# Substitutions in a minibinder against a Methylocystis CdiI protein

Our target was the CdiI immunity protein domain-containing protein from Methylocystis.

Target sequence: MRDIRRPEQFDSFCVGFDVALYRDAPRKRKGDFDAFIDGAIAYGLDGWDRRDLTILRDFLTSVLEGPDSAAMMNQLWKMTRPRYAFFSGPDAPADKPAIIQIFTRVLRAIEPKLT

Starting minibinder: MRFEIRRFIDDGEIEYDLLVFGVTLEQLERAVKEIGKKDEEVREFYGSKPYLVPAEPLAIPAPSEEFGKSLALQIAEYLDPESEVDIEVIDESQ

Computed backbone of the complex, before any changes:
Amino acid sequence: MRDIRRPEQFDSFCVGFDVALYRDAPRKRKGDFDAFIDGAIAYGLDGWDRRDLTILRDFLTSVLEGPDSAAMMNQLWKMTRPRYAFFSGPDAPADKPAIIQIFTRVLRAIEPKLT
Amino acid sequence: MRFEIRRFIDDGEIEYDLLVFGVTLEQLERAVKEIGKKDEEVREFYGSKPYLVPAEPLAIPAPSEEFGKSLALQIAEYLDPESEVDIEVIDESQ
Repeated sequence: MRDIRRPEQFDSFCVGFDVALYRDAPRKRKGDFDAFIDGAIAYGLDGWDRRDLTILRDFLTSVLEGPDSAAMMNQLWKMTRPRYAFFSGPDAPADKPAIIQIFTRVLRAIEPKLT
Repeated sequence: MRFEIRRFIDDGEIEYDLLVFGVTLEQLERAVKEIGKKDEEVREFYGSKPYLVPAEPLAIPAPSEEFGKSLALQIAEYLDPESEVDIEVIDESQ
């Protein structure tokens, strides 16, 4: 069992992200899923300063580039006690299950804020 | 194994969820992936995109009651072929 010390910035992001997912989930499932997810990510990152964004970016990068990234990312997400899970369909690439796709989008949303 | 098929109306359309009890996300994903190798309708319906699904209990969409029942039986056969299968249909529509 791999012991990962997550920064508080991860929990803070996930709480805000889960709030946004919960408020819009019933109505946004039918629309543009990517736009819905991007909107929820933006809500979770709203008002973050450069220091907090850097800590979150570095942590997510370390998990996503590390071993067993999908299992670890699902465990980290689950530890924040979210209302939702990210289910991968049968044709999802083996190396890019849903949780990896979602948190890769989070990294992509952070990057322009740091440059 | 216990399942529920919930029928509800969302934005004027009849929709179904298949609820799967006592199963982890990882088990459900594995089962649906293996089922999709043999069942083109299942593979095509879920495809390759991520779904936002309730975590407790786990619920995945279904296009019809029939699809939901067939999938539940296939999930049970894959995960625990010796268990009795309990599928309850719950109509939440008005």

Every structure and every statement about binding here comes from computational prediction, not from measurement.

## P50S

Let's begin in a loop of the binder, where Pro50 rested against the target's Phe33 and Ala98. Replacing it with serine was predicted to be tolerated.

Ser50 kept Ala98 but let go of Phe33. Next door, the binder's Lys49 gained a backbone hydrogen bond with target Gly89, which may have offset some lost packing. A variant had to improve on the template, our best design so far, to replace it, so proline stayed.

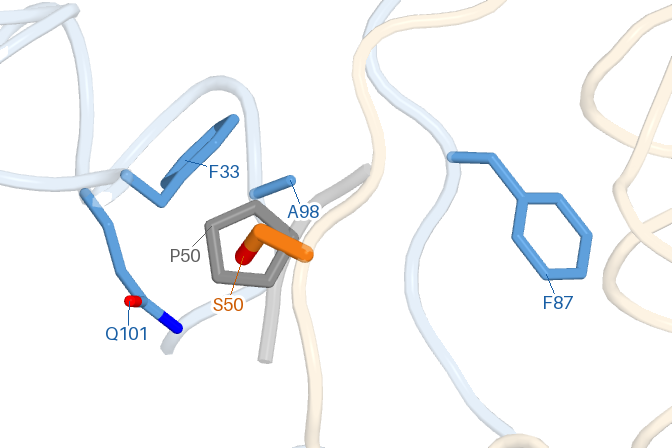
P50S near target Phe33, Phe87, Ala98 and Gln101, with the old side chain in gray, the new one in orange and the target's residues in blue. Each close-up shows one of several predicted models, with close polar atoms joined by dashes; the discussion ignores those that don't recur across predictions.

## D86E

Asp86, in the binder's fifth strand, had no lasting contact with the target. With glutamate there, the modelled interaction was essentially unchanged.

Glu86 did not engage the target either. Lengthening an acid away from the interface presumably changed little, and the substitution was not kept.

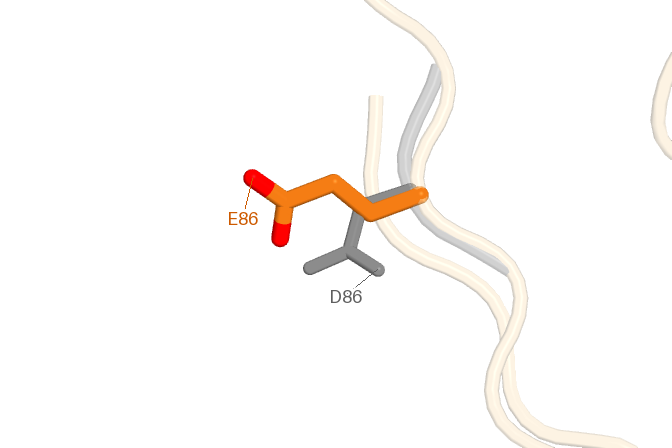
D86E, with no target residue close enough to be drawn.

## E29D

Now to the binder's first helix. Glu29 lay against target Phe87 and Ser88 and hydrogen-bonded to Ser88, including its backbone. Shortening it to aspartate made no real difference to predicted binding.

Asp29 retained only the bond to the Ser88 backbone. Meanwhile the binder's Leu25 reached target Phe86, and its Lys33 traded packing against target Pro90 for a hydrogen bond to that residue's backbone. These small adjustments may have balanced out, and the template kept Glu29.

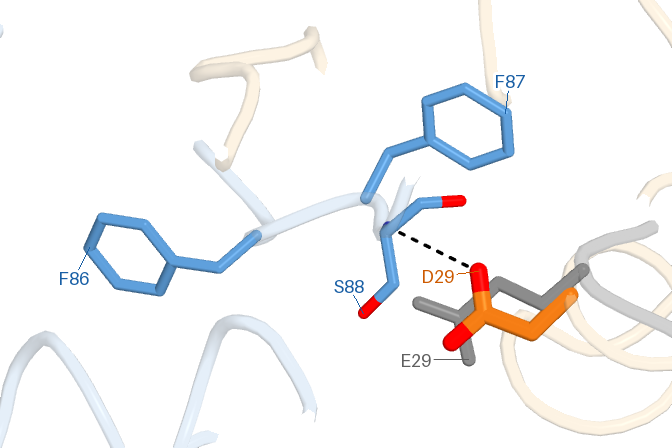
E29D beside target Phe86, Phe87 and Ser88.

## Y46D

Tyr46, in the binder's second helix, set its ring against the target's Phe87 and Pro90. When it became aspartate, the modelled interaction got much weaker.

Asp46 formed a salt bridge with target Arg29, and the binder's Asp10 formed another with target Arg27, but the packing from position 46 was gone. An aromatic ring can cover a broad nonpolar surface, which a short, charged side chain cannot. The new ion pairs were apparently poor compensation, and Tyr46 stayed.

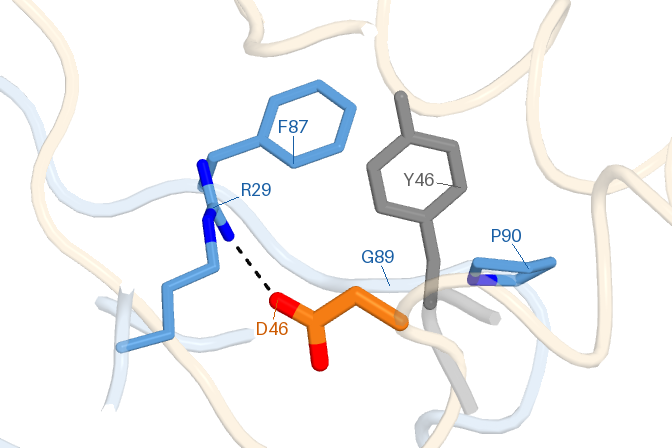
Y46D with target Arg29, Phe87, Gly89 and Pro90.

## E15D

Glu15, in the binder's second strand, made a salt bridge with target Lys30. Aspartate in its place was predicted to be tolerated.

The shorter acid lost that bridge and only grazed target Arg27 and Lys28. So this ion pair seemed dispensable, perhaps because water competes well for charges at the rim of an interface. The template was left alone.

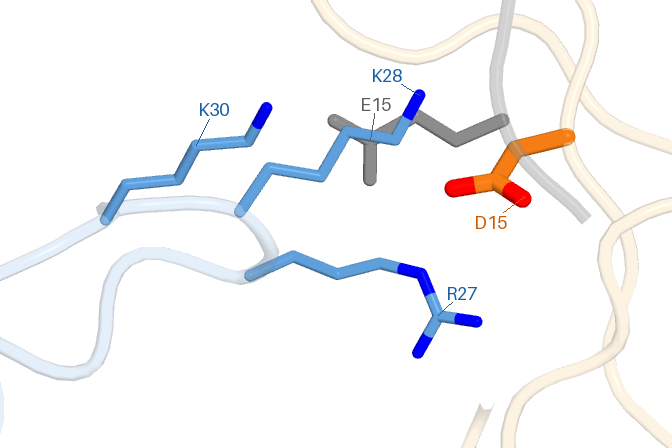
E15D near target Arg27, Lys28 and Lys30.

## L28E

Back in the binder's first helix, Leu28 was another residue leaning on target Phe87. The substitution to glutamate was predicted to be damaging.

Glu28 hardly met the ring, and a new hydrogen bond from the binder's Lys33 to the backbone of target Ala92 did not rescue the variant. As at position 46, an acid had displaced a nonpolar partner of Phe87, probably sacrificing hydrophobic packing while putting a charge in uncomfortable surroundings. Leucine was retained.

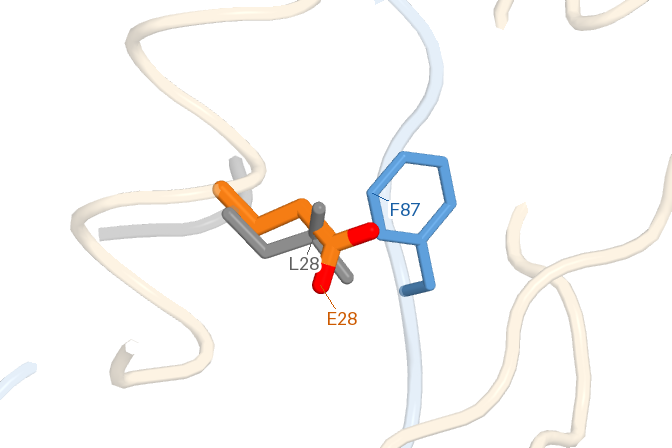
L28E next to target Phe87.

## L19R

Leu19 sat in the binder's second strand, without any persistent contact with the target. Here the substitution was to arginine, and the modelled interaction got stronger.

Yet Arg19 made no persistent contact either, so the contacts do not explain the gain. An indirect effect on the binder's own fold or surface is possible, but that is conjecture. The L19R variant became the template.

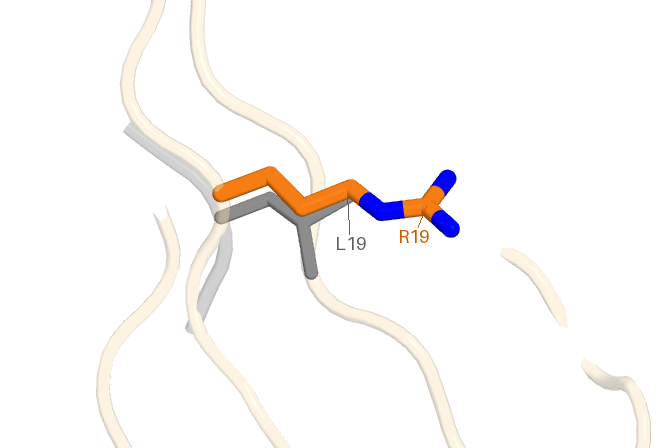
L19R, with no target residue near enough to appear.

## Q27E

Gln27 belonged to the binder's first helix but did not engage the target. Exchanging its amide for the acid of glutamate left predicted binding about where it was.

Glu27 found no target partner. Compare its neighbour at position 28: the same acid probably mattered there because that side chain faced target Phe87. The template continued with Gln27.

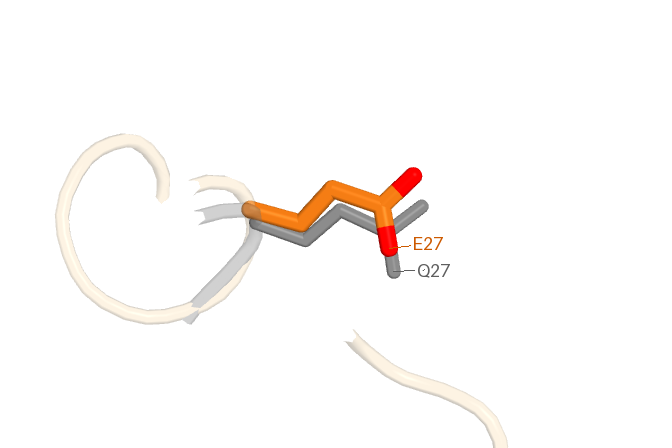
Q27E, with no target residue within drawing distance.

## L58P

In a binder loop, Leu58 just brushed the target's Ala85. With proline at this position, the modelled interaction got weaker.

Pro58 had no regular contact with the target. Further away, the binder's Leu28 came off target Phe87, although its Glu26 gained a salt bridge with target Lys78. Proline restricts the backbone, so it may have reshaped the loop and disturbed packing beyond it. The variant was dropped.

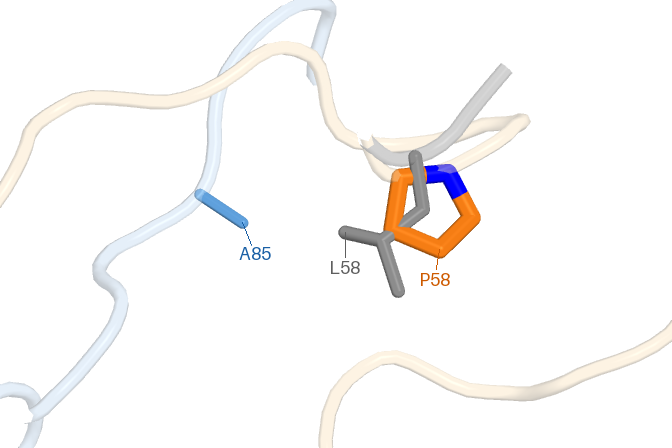
L58P near target Ala85.

## Y51H

That brings us to the binder's third strand, which paired with a strand of the target. Tyr51 was hydrogen-bonded to target Phe87, backbone to backbone, and also lay against that residue. Histidine here was predicted to be advantageous.

His51 preserved both interactions. Elsewhere, the binder's Leu52 added packing against target Arg29, and the binder's Asp10 and Glu15 regained salt bridges with target Lys30 that had been seen in the starting design. The smaller ring may have let the partners settle together better, though the local contacts alone gave no clear reason. The template now carried L19R+Y51H.

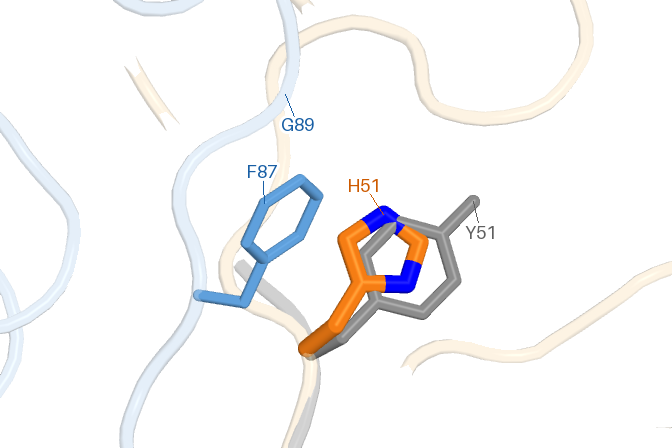
Y51H beside target Phe87 and Gly89.

## E13D

Glu13, in the binder's second strand, had no stable partner on the target. The modelled interaction held level when it was shortened to aspartate.

Asp13 did make a salt bridge with target Lys30. Recall that E15D removed a bridge to this same lysine at no clear cost. Adding one brought no clear benefit, suggesting that single ion pairs here counted for little. Glu13 remained.

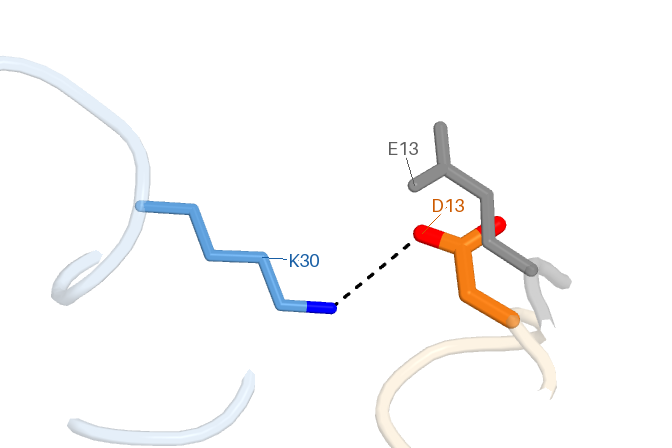
E13D near target Lys30.

## L25M

Leu25, in the binder's first helix, was part of the group surrounding target Phe87. Methionine was predicted to be tolerated in its place.

Met25 held on to Phe87 and extended to target Asn74 and Phe86, while the binder's Glu26 settled against target Ala71 and Asn74. Notice that a wider set of contacts brought no predicted gain. Either hydrophobic side chain apparently covered Phe87 well enough, and the template kept leucine.

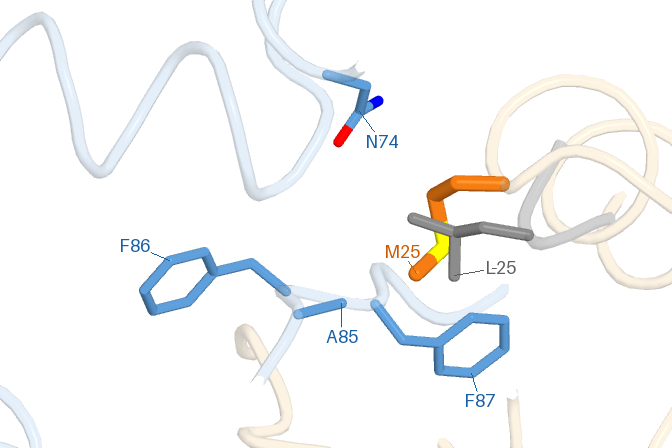
L25M among target Asn74, Ala85, Phe86 and Phe87.

## V53M

Next came methionine in the binder's third strand. Val53 shared a backbone hydrogen bond with target Ala85, and its side chain nestled against Ala85 and Phe87. This substitution was predicted to be severely damaging.

Met53 kept all of those contacts, and the only loss was between the binder's Leu52 and target Phe33, so the contacts hardly explain so large a drop. Valine is compact, branches close to the backbone and favors strands. The longer, more flexible methionine may have crowded the site or made the strand less stable. Val53 stayed.

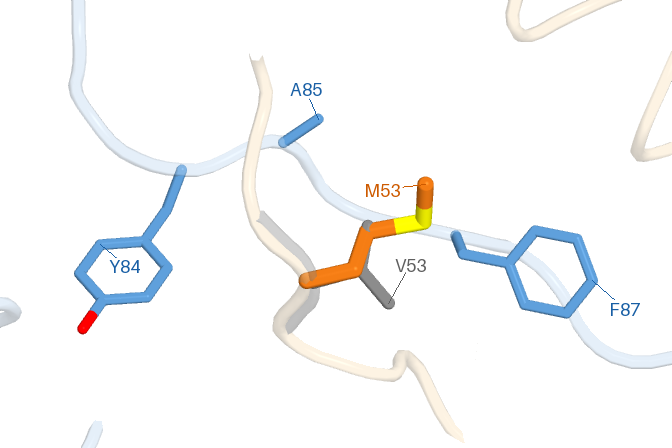
V53M with target Tyr84, Ala85 and Phe87.

## S48N

Ser48, in the binder loop leading into that strand, touched target Asp91. With asparagine, the modelled interaction was neither clearly stronger nor weaker.

Asn48 touched Asp91 too, and its amide formed no new hydrogen bond to the target. There seemed to be room for a somewhat larger polar group, but no reward for it, and it was not carried forward.

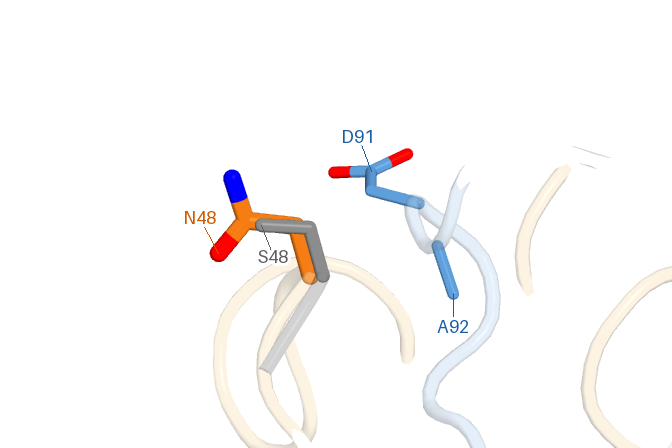
S48N beside target Asp91 and Ala92.

## Y46F

We return to the binder's Tyr46 and its packing against target Phe87 and Pro90. Phenylalanine, which removes just the hydroxyl, was predicted to be tolerated.

Phe46 kept both partners, and the binder's Leu25 picked up target Ala85. Set beside Y46D, this suggested that the ring did the useful work and the hydroxyl was optional. With nothing gained, the template retained tyrosine.

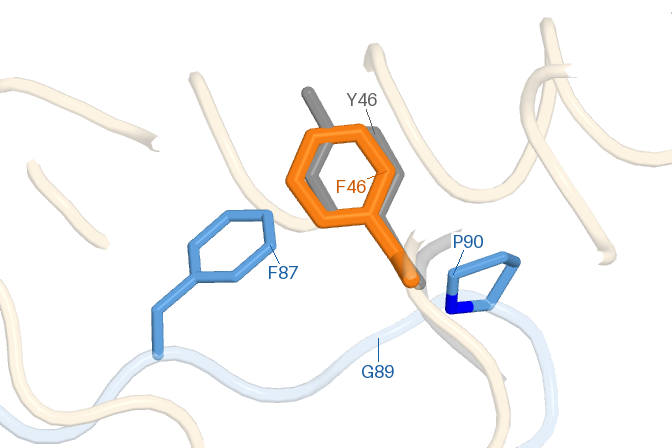
Y46F with target Phe87, Gly89 and Pro90.

## A55E

Just beyond the binder's third strand, Ala55 made a backbone hydrogen bond with target Arg83 and sat against target Tyr84. Glutamate there made the modelled interaction weaker.

Glu55 lost both interactions and touched target Ala85 instead. The binder's Pro50 gained target Ile102, but the salt bridges to target Lys30 disappeared, as did the contact of binder Leu52 with target Arg29. The larger, charged side chain probably could not fit where alanine had, loosening the end of the strand pairing. The substitution was discarded.

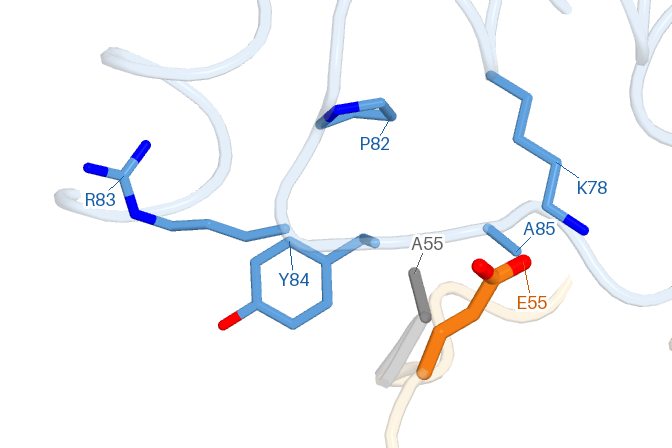
A55E among target Lys78, Pro82, Arg83, Tyr84 and Ala85.

## S48A

At the binder's Ser48, lying against target Asp91, alanine took away the hydroxyl. Predicted binding hardly moved.

Ala48 still touched Asp91, and since serine, asparagine and alanine all fared alike, this position seemed undemanding. The binder's Leu52 lost target Phe33 here too, making that loss an unlikely explanation for V53M. The template kept Ser48.

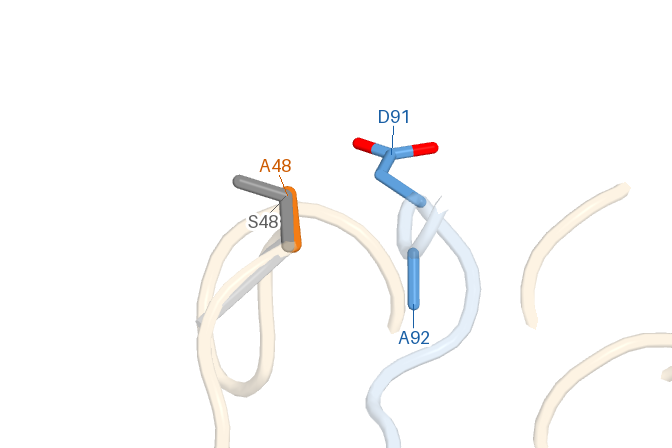
S48A beside target Asp91 and Ala92.

## What the predictions favored

The best design overall was L19R+Y51H. Its modelled interaction was much stronger than that of the starting design, and its interface was predicted with confidence.

Final sequence: MRFEIRRFIDDGEIEYDLRVFGVTLEQLERAVKEIGKKDEEVREFYGSKPHLVPAEPLAIPAPSEEFGKSLALQIAEYLDPESEVDIEVIDESQ

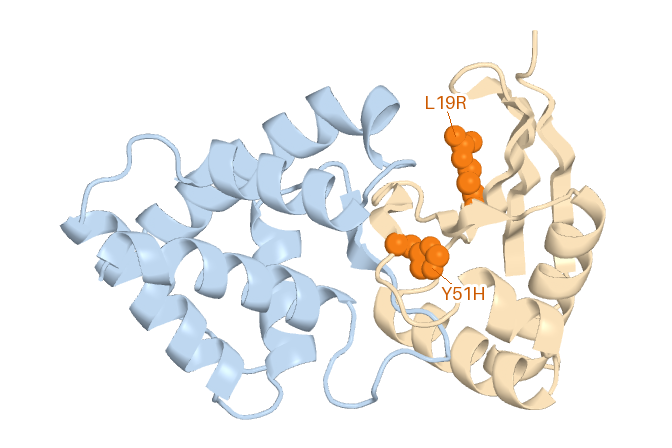
The whole final complex, with the target in pale blue, the binder in pale orange and the side chains changed by L19R+Y51H as orange spheres.

So what did this target want? The predictions favored a binder that paired with the target's backbone and surrounded its Phe87. The binder's His51, Val53 and Ala55 made backbone hydrogen bonds to target Phe87, Ala85 and Arg83, respectively. Compact side chains suited this stretch, with histidine preferred to tyrosine at 51, valine to methionine at 53 and alanine to glutamate at 55. Binder Leu52, never varied, lay in a largely hydrophobic patch that included target Leu21, Phe33, Phe36, Tyr84 and Phe86.

Around target Phe87, the models favored an aromatic ring at binder position 46 and leucine at 28, and accepted leucine or methionine at 25. The binder's Val32 and Ile60 added to that cover, though neither was tested. Away from the contacts, arginine was preferred at binder position 19, for reasons that remained unclear.

The polar rim was more forgiving, and individual salt bridges to target Lys30 made little predicted difference. What the predictions warned against was an acid in place of the binder's nonpolar partners of Phe87, extra bulk at binder positions 53 and 55, and proline at 58.